Side-chain swaps in a nanobody directed at ubiquitin-like protein 5

The nanobody covered a surface of ubiquitin-like protein 5 made of loops and a short helical stretch, where aromatic and charged side chains lie together. All structures and binding effects came from computational models of the complex, not from measurement.

Target: MIEVVCNDRLGKKVRVKCNTDDTIGDLKKLIAAQTGTHWSKIVLKKWYTIFKDHISLGDYEIHDGMNLELYYQ

Starting nanobody: QVQLVESGGGLVQAGGSLRLSCAASGSISSNAFLGWYRQAPGKQREVVATSLFGDSTYYADSVKGRFTISRDNDKNTVDLQMNNLKPEDTADYYCRALVFDERYSDPIYWGQGTQVTVSS

Modelled complex:
Amino acid sequence: MIEVVCNDRLGKKVRVKCNTDDTIGDLKKLIAAQTGTHWSKIVLKKWYTIFKDHISLGDYEIHDGMNLELYYQ
Amino acid sequence: QVQLVESGGGLVQAGGSLRLSCAASGSISSNAFLGWYRQAPGKQREVVATSLFGDSTYYADSVKGRFTISRDNDKNTVDLQMNNLKPEDTADYYCRALVFDERYSDPIYWGQGTQVTVSS
């Protein structure tokens, strides 16, 4: 169980508890549940890289407390 | 496609040092994470150290201050200098590449591994 912090362009933080085995797509669905946005509208970035839905958080080296960039399409 | 070949494993006394090297074939650009993972018998594979973007690195807490990762993009290598080795560092060590590719699902490549044994 880890917590990631998703920061939008307006400075709003969405804190999500998840597992390193969760995929980026799973994380988007958790964010969507908290924000009322459809998960498919969510884009997550770090290191100038757009994270792909099928890759796990652990495989992207996303660790507890890490800040991700959150964008809506 | 990327192939990864590890070398430098072996038997070493506790307190000793060892340098692992990983040679990558194929197109490894700076648009990749290169790192070292390890797996002890009966345990899950775990990250040891990763060379990230912008000269940034990640180290597992258990190796901080003892291990140093270094990357040479000209030679397509990533090395792990392991100092002050402990019996707990005994494992198979694997090189891993995560290549960021806009066309595909950011493919992950693994080496075959090199064994490190630290005797007390």

Residues are numbered sequentially along each chain, not by an antibody scheme. At the start, the binder's CDR1 and CDR2 lay against target W47, E61 and H63, its framework Y37 reached E61, and its CDR3 met T49, K52 and D59 to E61. Each mutant was built from, and compared with, the best design so far, called the parent.

(1) F100N/S105G, both in CDR3, gave a predicted loss. F100 had rested on target T49 and Y60, whereas S105 only grazed target K52. The mutant had no reliable pose. Losing the aromatic ring is a plausible cause, but the swaps were not separated.

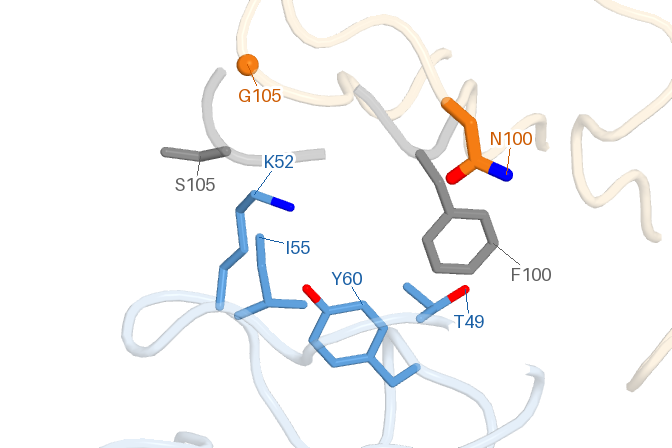
F100N/S105G overlaid on the parent's pose near target T49, K52 and Y60, with old side chains gray, new ones orange and target residues blue. These views use one predicted model apiece and draw its polar contacts as dashes; the text goes by what most predictions agree on, which may be fewer bonds.

(2) With L52I/R96Y, predicted binding was weaker. L52 in CDR2 had hardly reached target E61, but R96 in CDR3 had formed salt bridges with target D59 and E61 and a hydrogen bond to the D59 backbone. Tyrosine cannot supply that positive charge, which may explain why the mutant could not be placed with confidence, although L52I may have contributed.

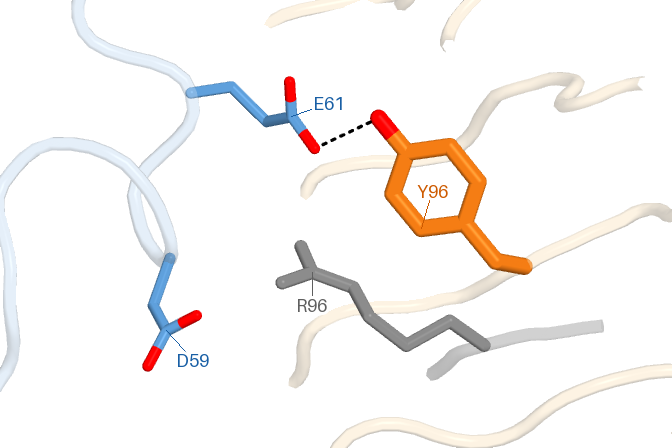
R96Y beside target D59 and E61.

(3) E102P/I108V in CDR3 was predicted to impair binding. E102 had brushed target K52, and I108 had packed against target D59. Proline restricts the backbone and valine shortens the side chain; either could account for the uncertain pose.

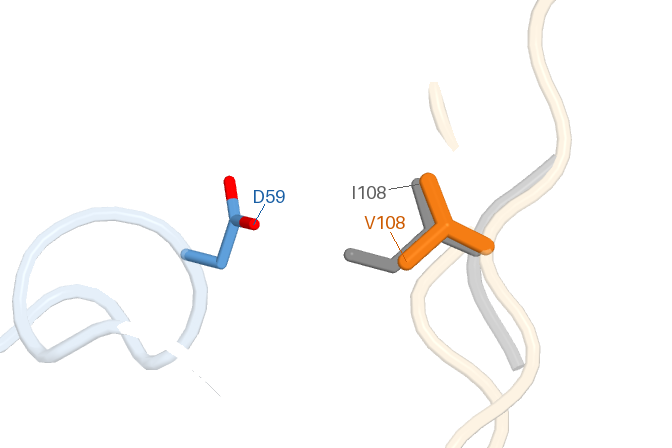
I108V overlaid on the parent's pose near target D59.

(4) T50R in CDR2 was predicted to destabilize the complex. The small threonine had fitted against target E61 and hydrogen-bonded to it. Arginine complements that residue's charge, yet no dependable pose emerged, suggesting too little room for a long side chain.

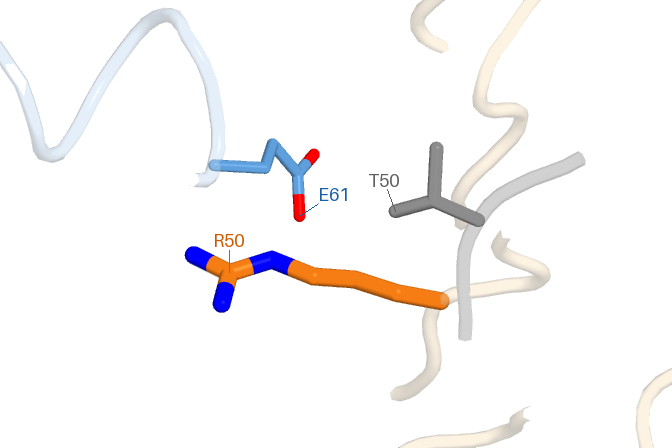
T50R beside target E61.

(5) D106S in CDR3 produced a predicted loss. The aspartate had packed against target K52 and Y60, forming a salt bridge with the lysine and a hydrogen bond with the tyrosine. Serine is shorter and neutral, so it probably could not serve both partners, and the pose became uncertain.

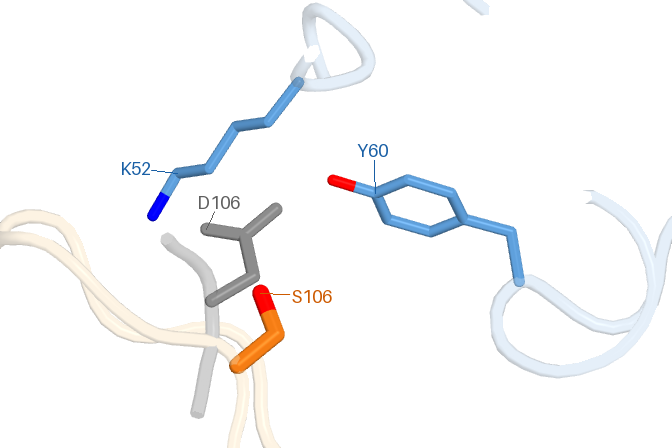
D106S with target K52 and Y60.

(6) F53P in CDR2 brought a large predicted gain and became the parent. Both the old and the new side chain lay against target W47, so this contact alone did not explain the result. Proline may have held the loop in a favorable shape while still offering a nonpolar ring to the tryptophan.

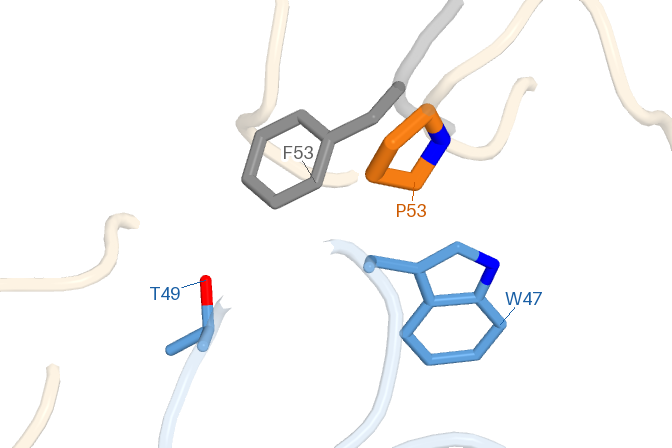
F53P near target W47 and T49.

(7) Predicted binding was much weaker with L98S in CDR3. The leucine had lain against the ring of target Y60. A small, polar serine presumably left that ring poorly covered, and the mutant lacked a credible pose.

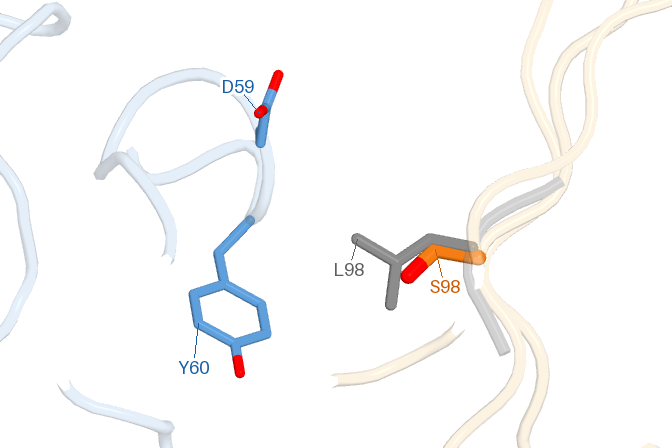
L98S overlaid on the parent's pose near target D59 and Y60.

(8) D106N in CDR3 was predicted to impair binding severely. Asparagine kept the packing on target I55 and the hydrogen bond to target Y60, but lost the packing on both K52 and Y60 and the salt bridge to K52. The backbone of binder D101 also lost its hydrogen bond to that lysine. Because the two side chains are similar in size, the result pointed to the negative charge.

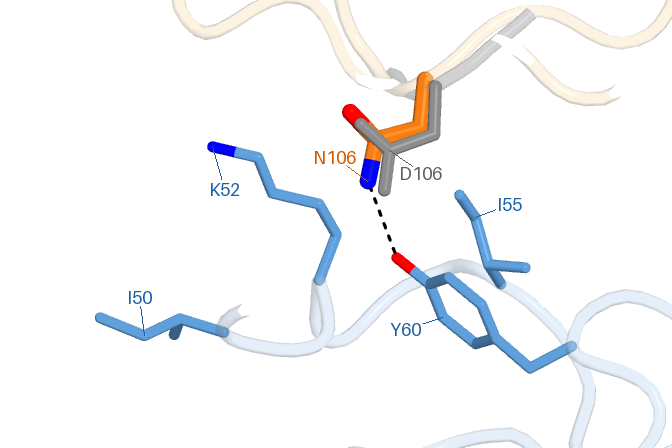
D106N among target K52, I55 and Y60.

(9) Y58T in CDR2 caused a large predicted loss. The tyrosine had packed against target H63, and no reliable pose was found without it. Threonine probably lacked the reach and flat surface to cover the histidine ring.

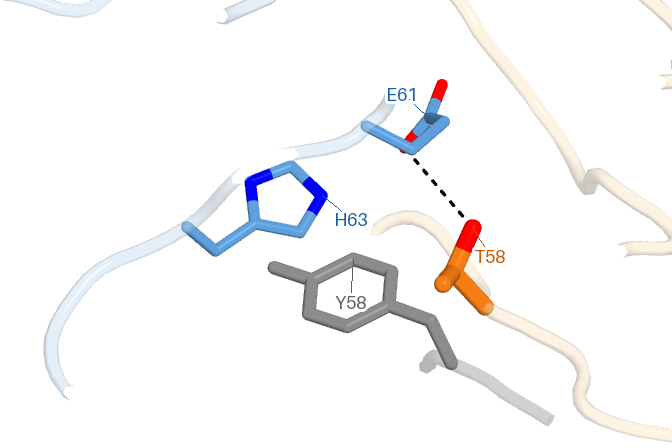
Y58T near target E61 and H63.

(10) E102P alone was predicted to destabilize the complex strongly. This CDR3 position only skimmed target K52 before and after, so the contacts offered no explanation. Proline may have strained the loop, or the glutamate's charge may have helped at a distance.

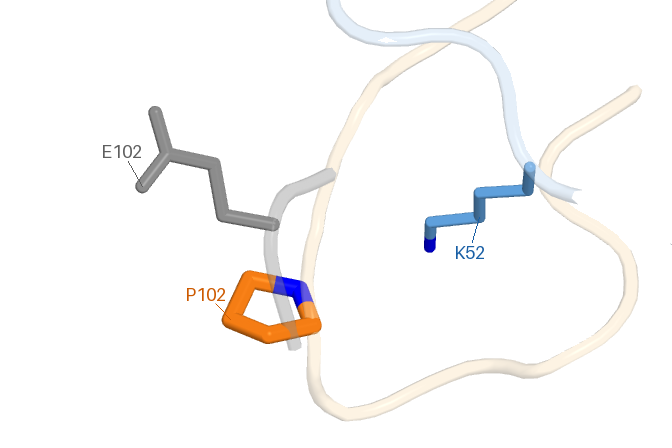
E102P near target K52.

(11) With Y104D/D106Q in CDR3, predicted binding was far weaker. Y104 had only grazed target K52, while D106 had engaged target K52, I55 and Y60. Neither new residue kept a lasting contact, and the backbone hydrogen bond from binder D101 to the lysine disappeared. The added aspartate evidently did not substitute for the one removed, though each swap's share was unresolved.

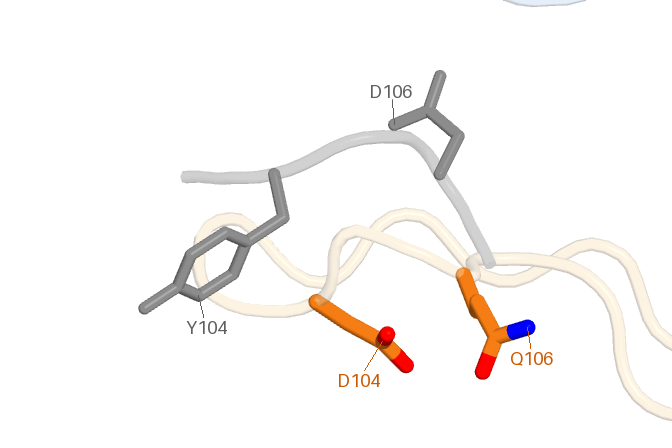
Y104D/D106Q with the parent overlaid on the mutant's pose, and no target residue near enough to draw.

(12) D106E in CDR3 led to a large predicted loss. Glutamate retained the charge but added a methylene, and the pose became unreliable. Together with the serine and asparagine mutants, this suggested that the site among target K52, I55 and Y60 required both the charge and the length of aspartate.

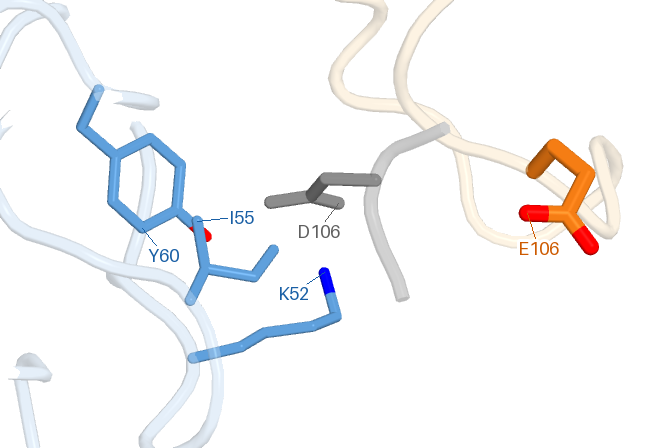
D106E overlaid on the parent's pose near target K52, I55 and Y60.

(13) R96Y/Y104W in CDR3 was predicted to impair binding greatly. The mutant gave up the arginine that paired with target D59 and E61, enlarged a ring at the fringe of target K52, and could not be placed reliably. Charge loss again seemed the likelier cause, but R96Y was not isolated.

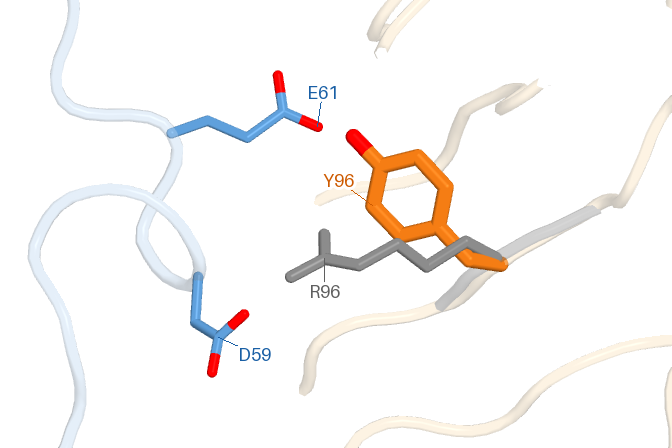
R96Y overlaid on the parent's pose near target D59 and E61.

(14) L52Y in CDR2 was predicted to improve binding and was carried forward. In the parent, leucine had packed only on target W47. Tyrosine kept that contact, reached target E61 and M66, and hydrogen-bonded to H63 and the E61 backbone. Binder S56 gained packing on W47, and binder R96 replaced F33 in packing on E61 while losing its salt bridge to D59. A larger ring with a hydroxyl apparently suited this partly aromatic, partly polar site.

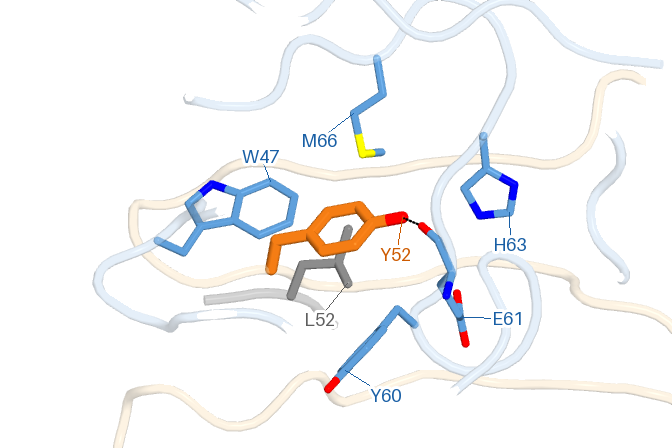
L52Y among target W47, E61, H63 and M66.

(15) E102P, now on the L52Y parent, gave a large predicted loss. Its own contact with target K52 stayed marginal. Binder R96 regained the salt bridge to target D59, but packing was lost between binder S56, R96 and D106 and target W47, E61 and Y60, respectively. This spread was consistent with a change in CDR3 shape that shifted the interface.

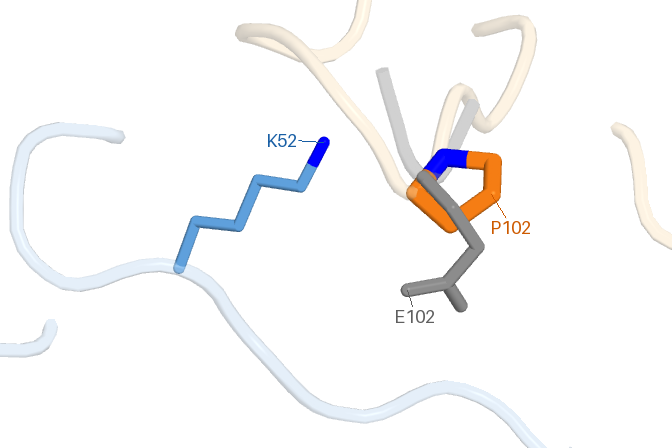
E102P beside target K52.

(16) Predicted binding was stronger with F33Y/G54E, which became the parent. In CDR1, Y33 packed on target W47 and Y60 as phenylalanine had. In CDR2, glutamate packed on W47 where glycine had made no lasting contact, while binder Y52 lost touch with target M66. Fuller coverage of the tryptophan may have helped, but neither swap was tested alone.

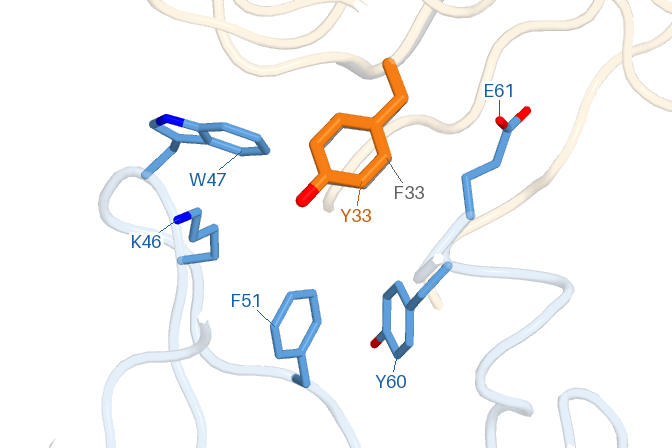
F33Y near target W47, Y60 and E61.

(17) I108F in CDR3 was predicted to destabilize the complex markedly. Phenylalanine kept the contact with target D59 and reached target I55, as did binder P107, while binder N31 and E54 picked up target Y48. However, binder Y52 lost its hydrogen bond to target H63, and binder D101 and D106 lost their hydrogen bond and packing, respectively, with target K52. The bulkier ring probably displaced the binder, trading established contacts for less useful ones.

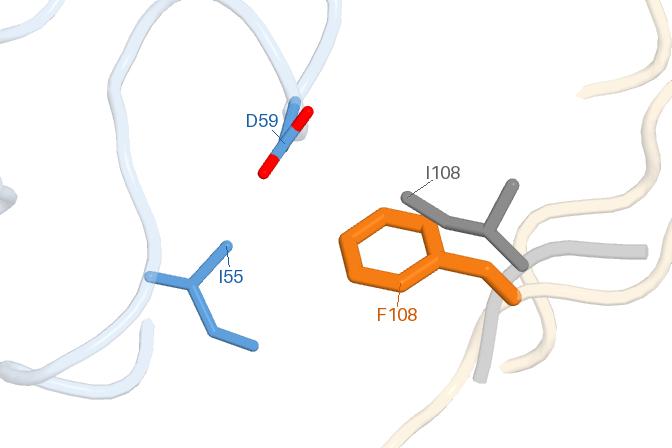
I108F with target I55 and D59.

(18) S105D in CDR3 left predicted binding essentially unchanged, and the parent was retained. Serine and aspartate each hydrogen-bonded to target H54, so the added charge seemed to offer no advantage.

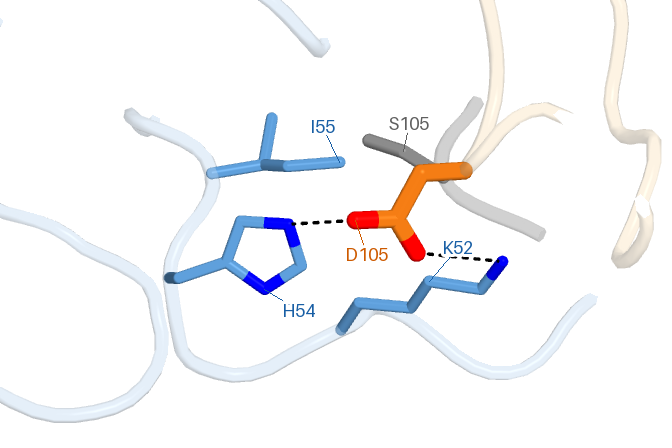
S105D near target K52, H54 and I55.

(19) R96S in CDR3 resulted in a large predicted loss. Arginine had packed on target E61, formed a salt bridge with it and hydrogen-bonded to the target D59 backbone. Serine offered neither the reach nor the charge, the likely reason that no trustworthy pose remained.

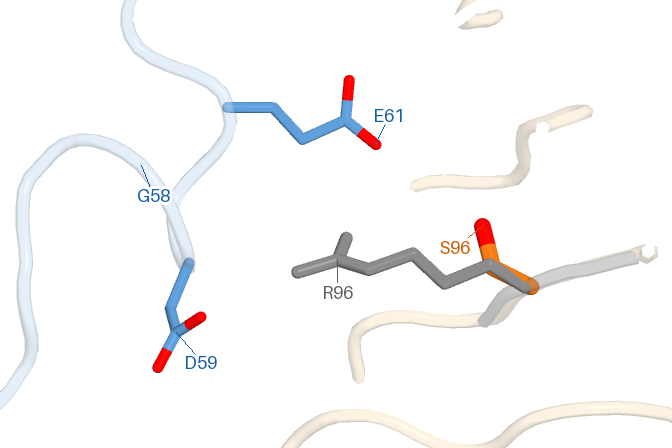
R96S overlaid on the parent's pose near target D59 and E61.

The best design was mutant 16, carrying F33Y/L52Y/F53P/G54E. Its predicted binding was far stronger than that of the starting nanobody, and its interface was modelled with confidence.

Final nanobody: QVQLVESGGGLVQAGGSLRLSCAASGSISSNAYLGWYRQAPGKQREVVATSYPEDSTYYADSVKGRFTISRDNDKNTVDLQMNNLKPEDTADYYCRALVFDERYSDPIYWGQGTQVTVSS

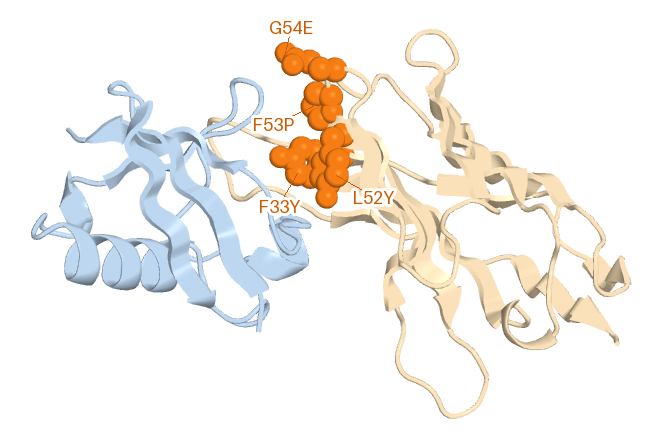
The final complex, with the target pale blue, the binder pale orange and side chains that differ from the start shown as orange spheres.

Overall, the predictions favored a binder that matched the target's charges closely and covered its exposed rings. Target E61 was best served by the long, positive R96 and the small, hydrogen-bonding T50, with framework Y37 alongside. Target K52 and Y60 called for aspartate specifically at binder position 106. Nonpolar L98 covered target Y60, joined by F100, although that ring was never tested alone.

Around target W47, E61 and H63, the models favored proline at binder position 53 and tyrosines at 52 and 58, with Y33 and E54 supported only as a pair. Position 105 accepted either serine or aspartate. The predictions argued against proline at 102, added bulk at 50 or 108, small polar residues at 58, 96 or 98, and even conservative swaps at 106.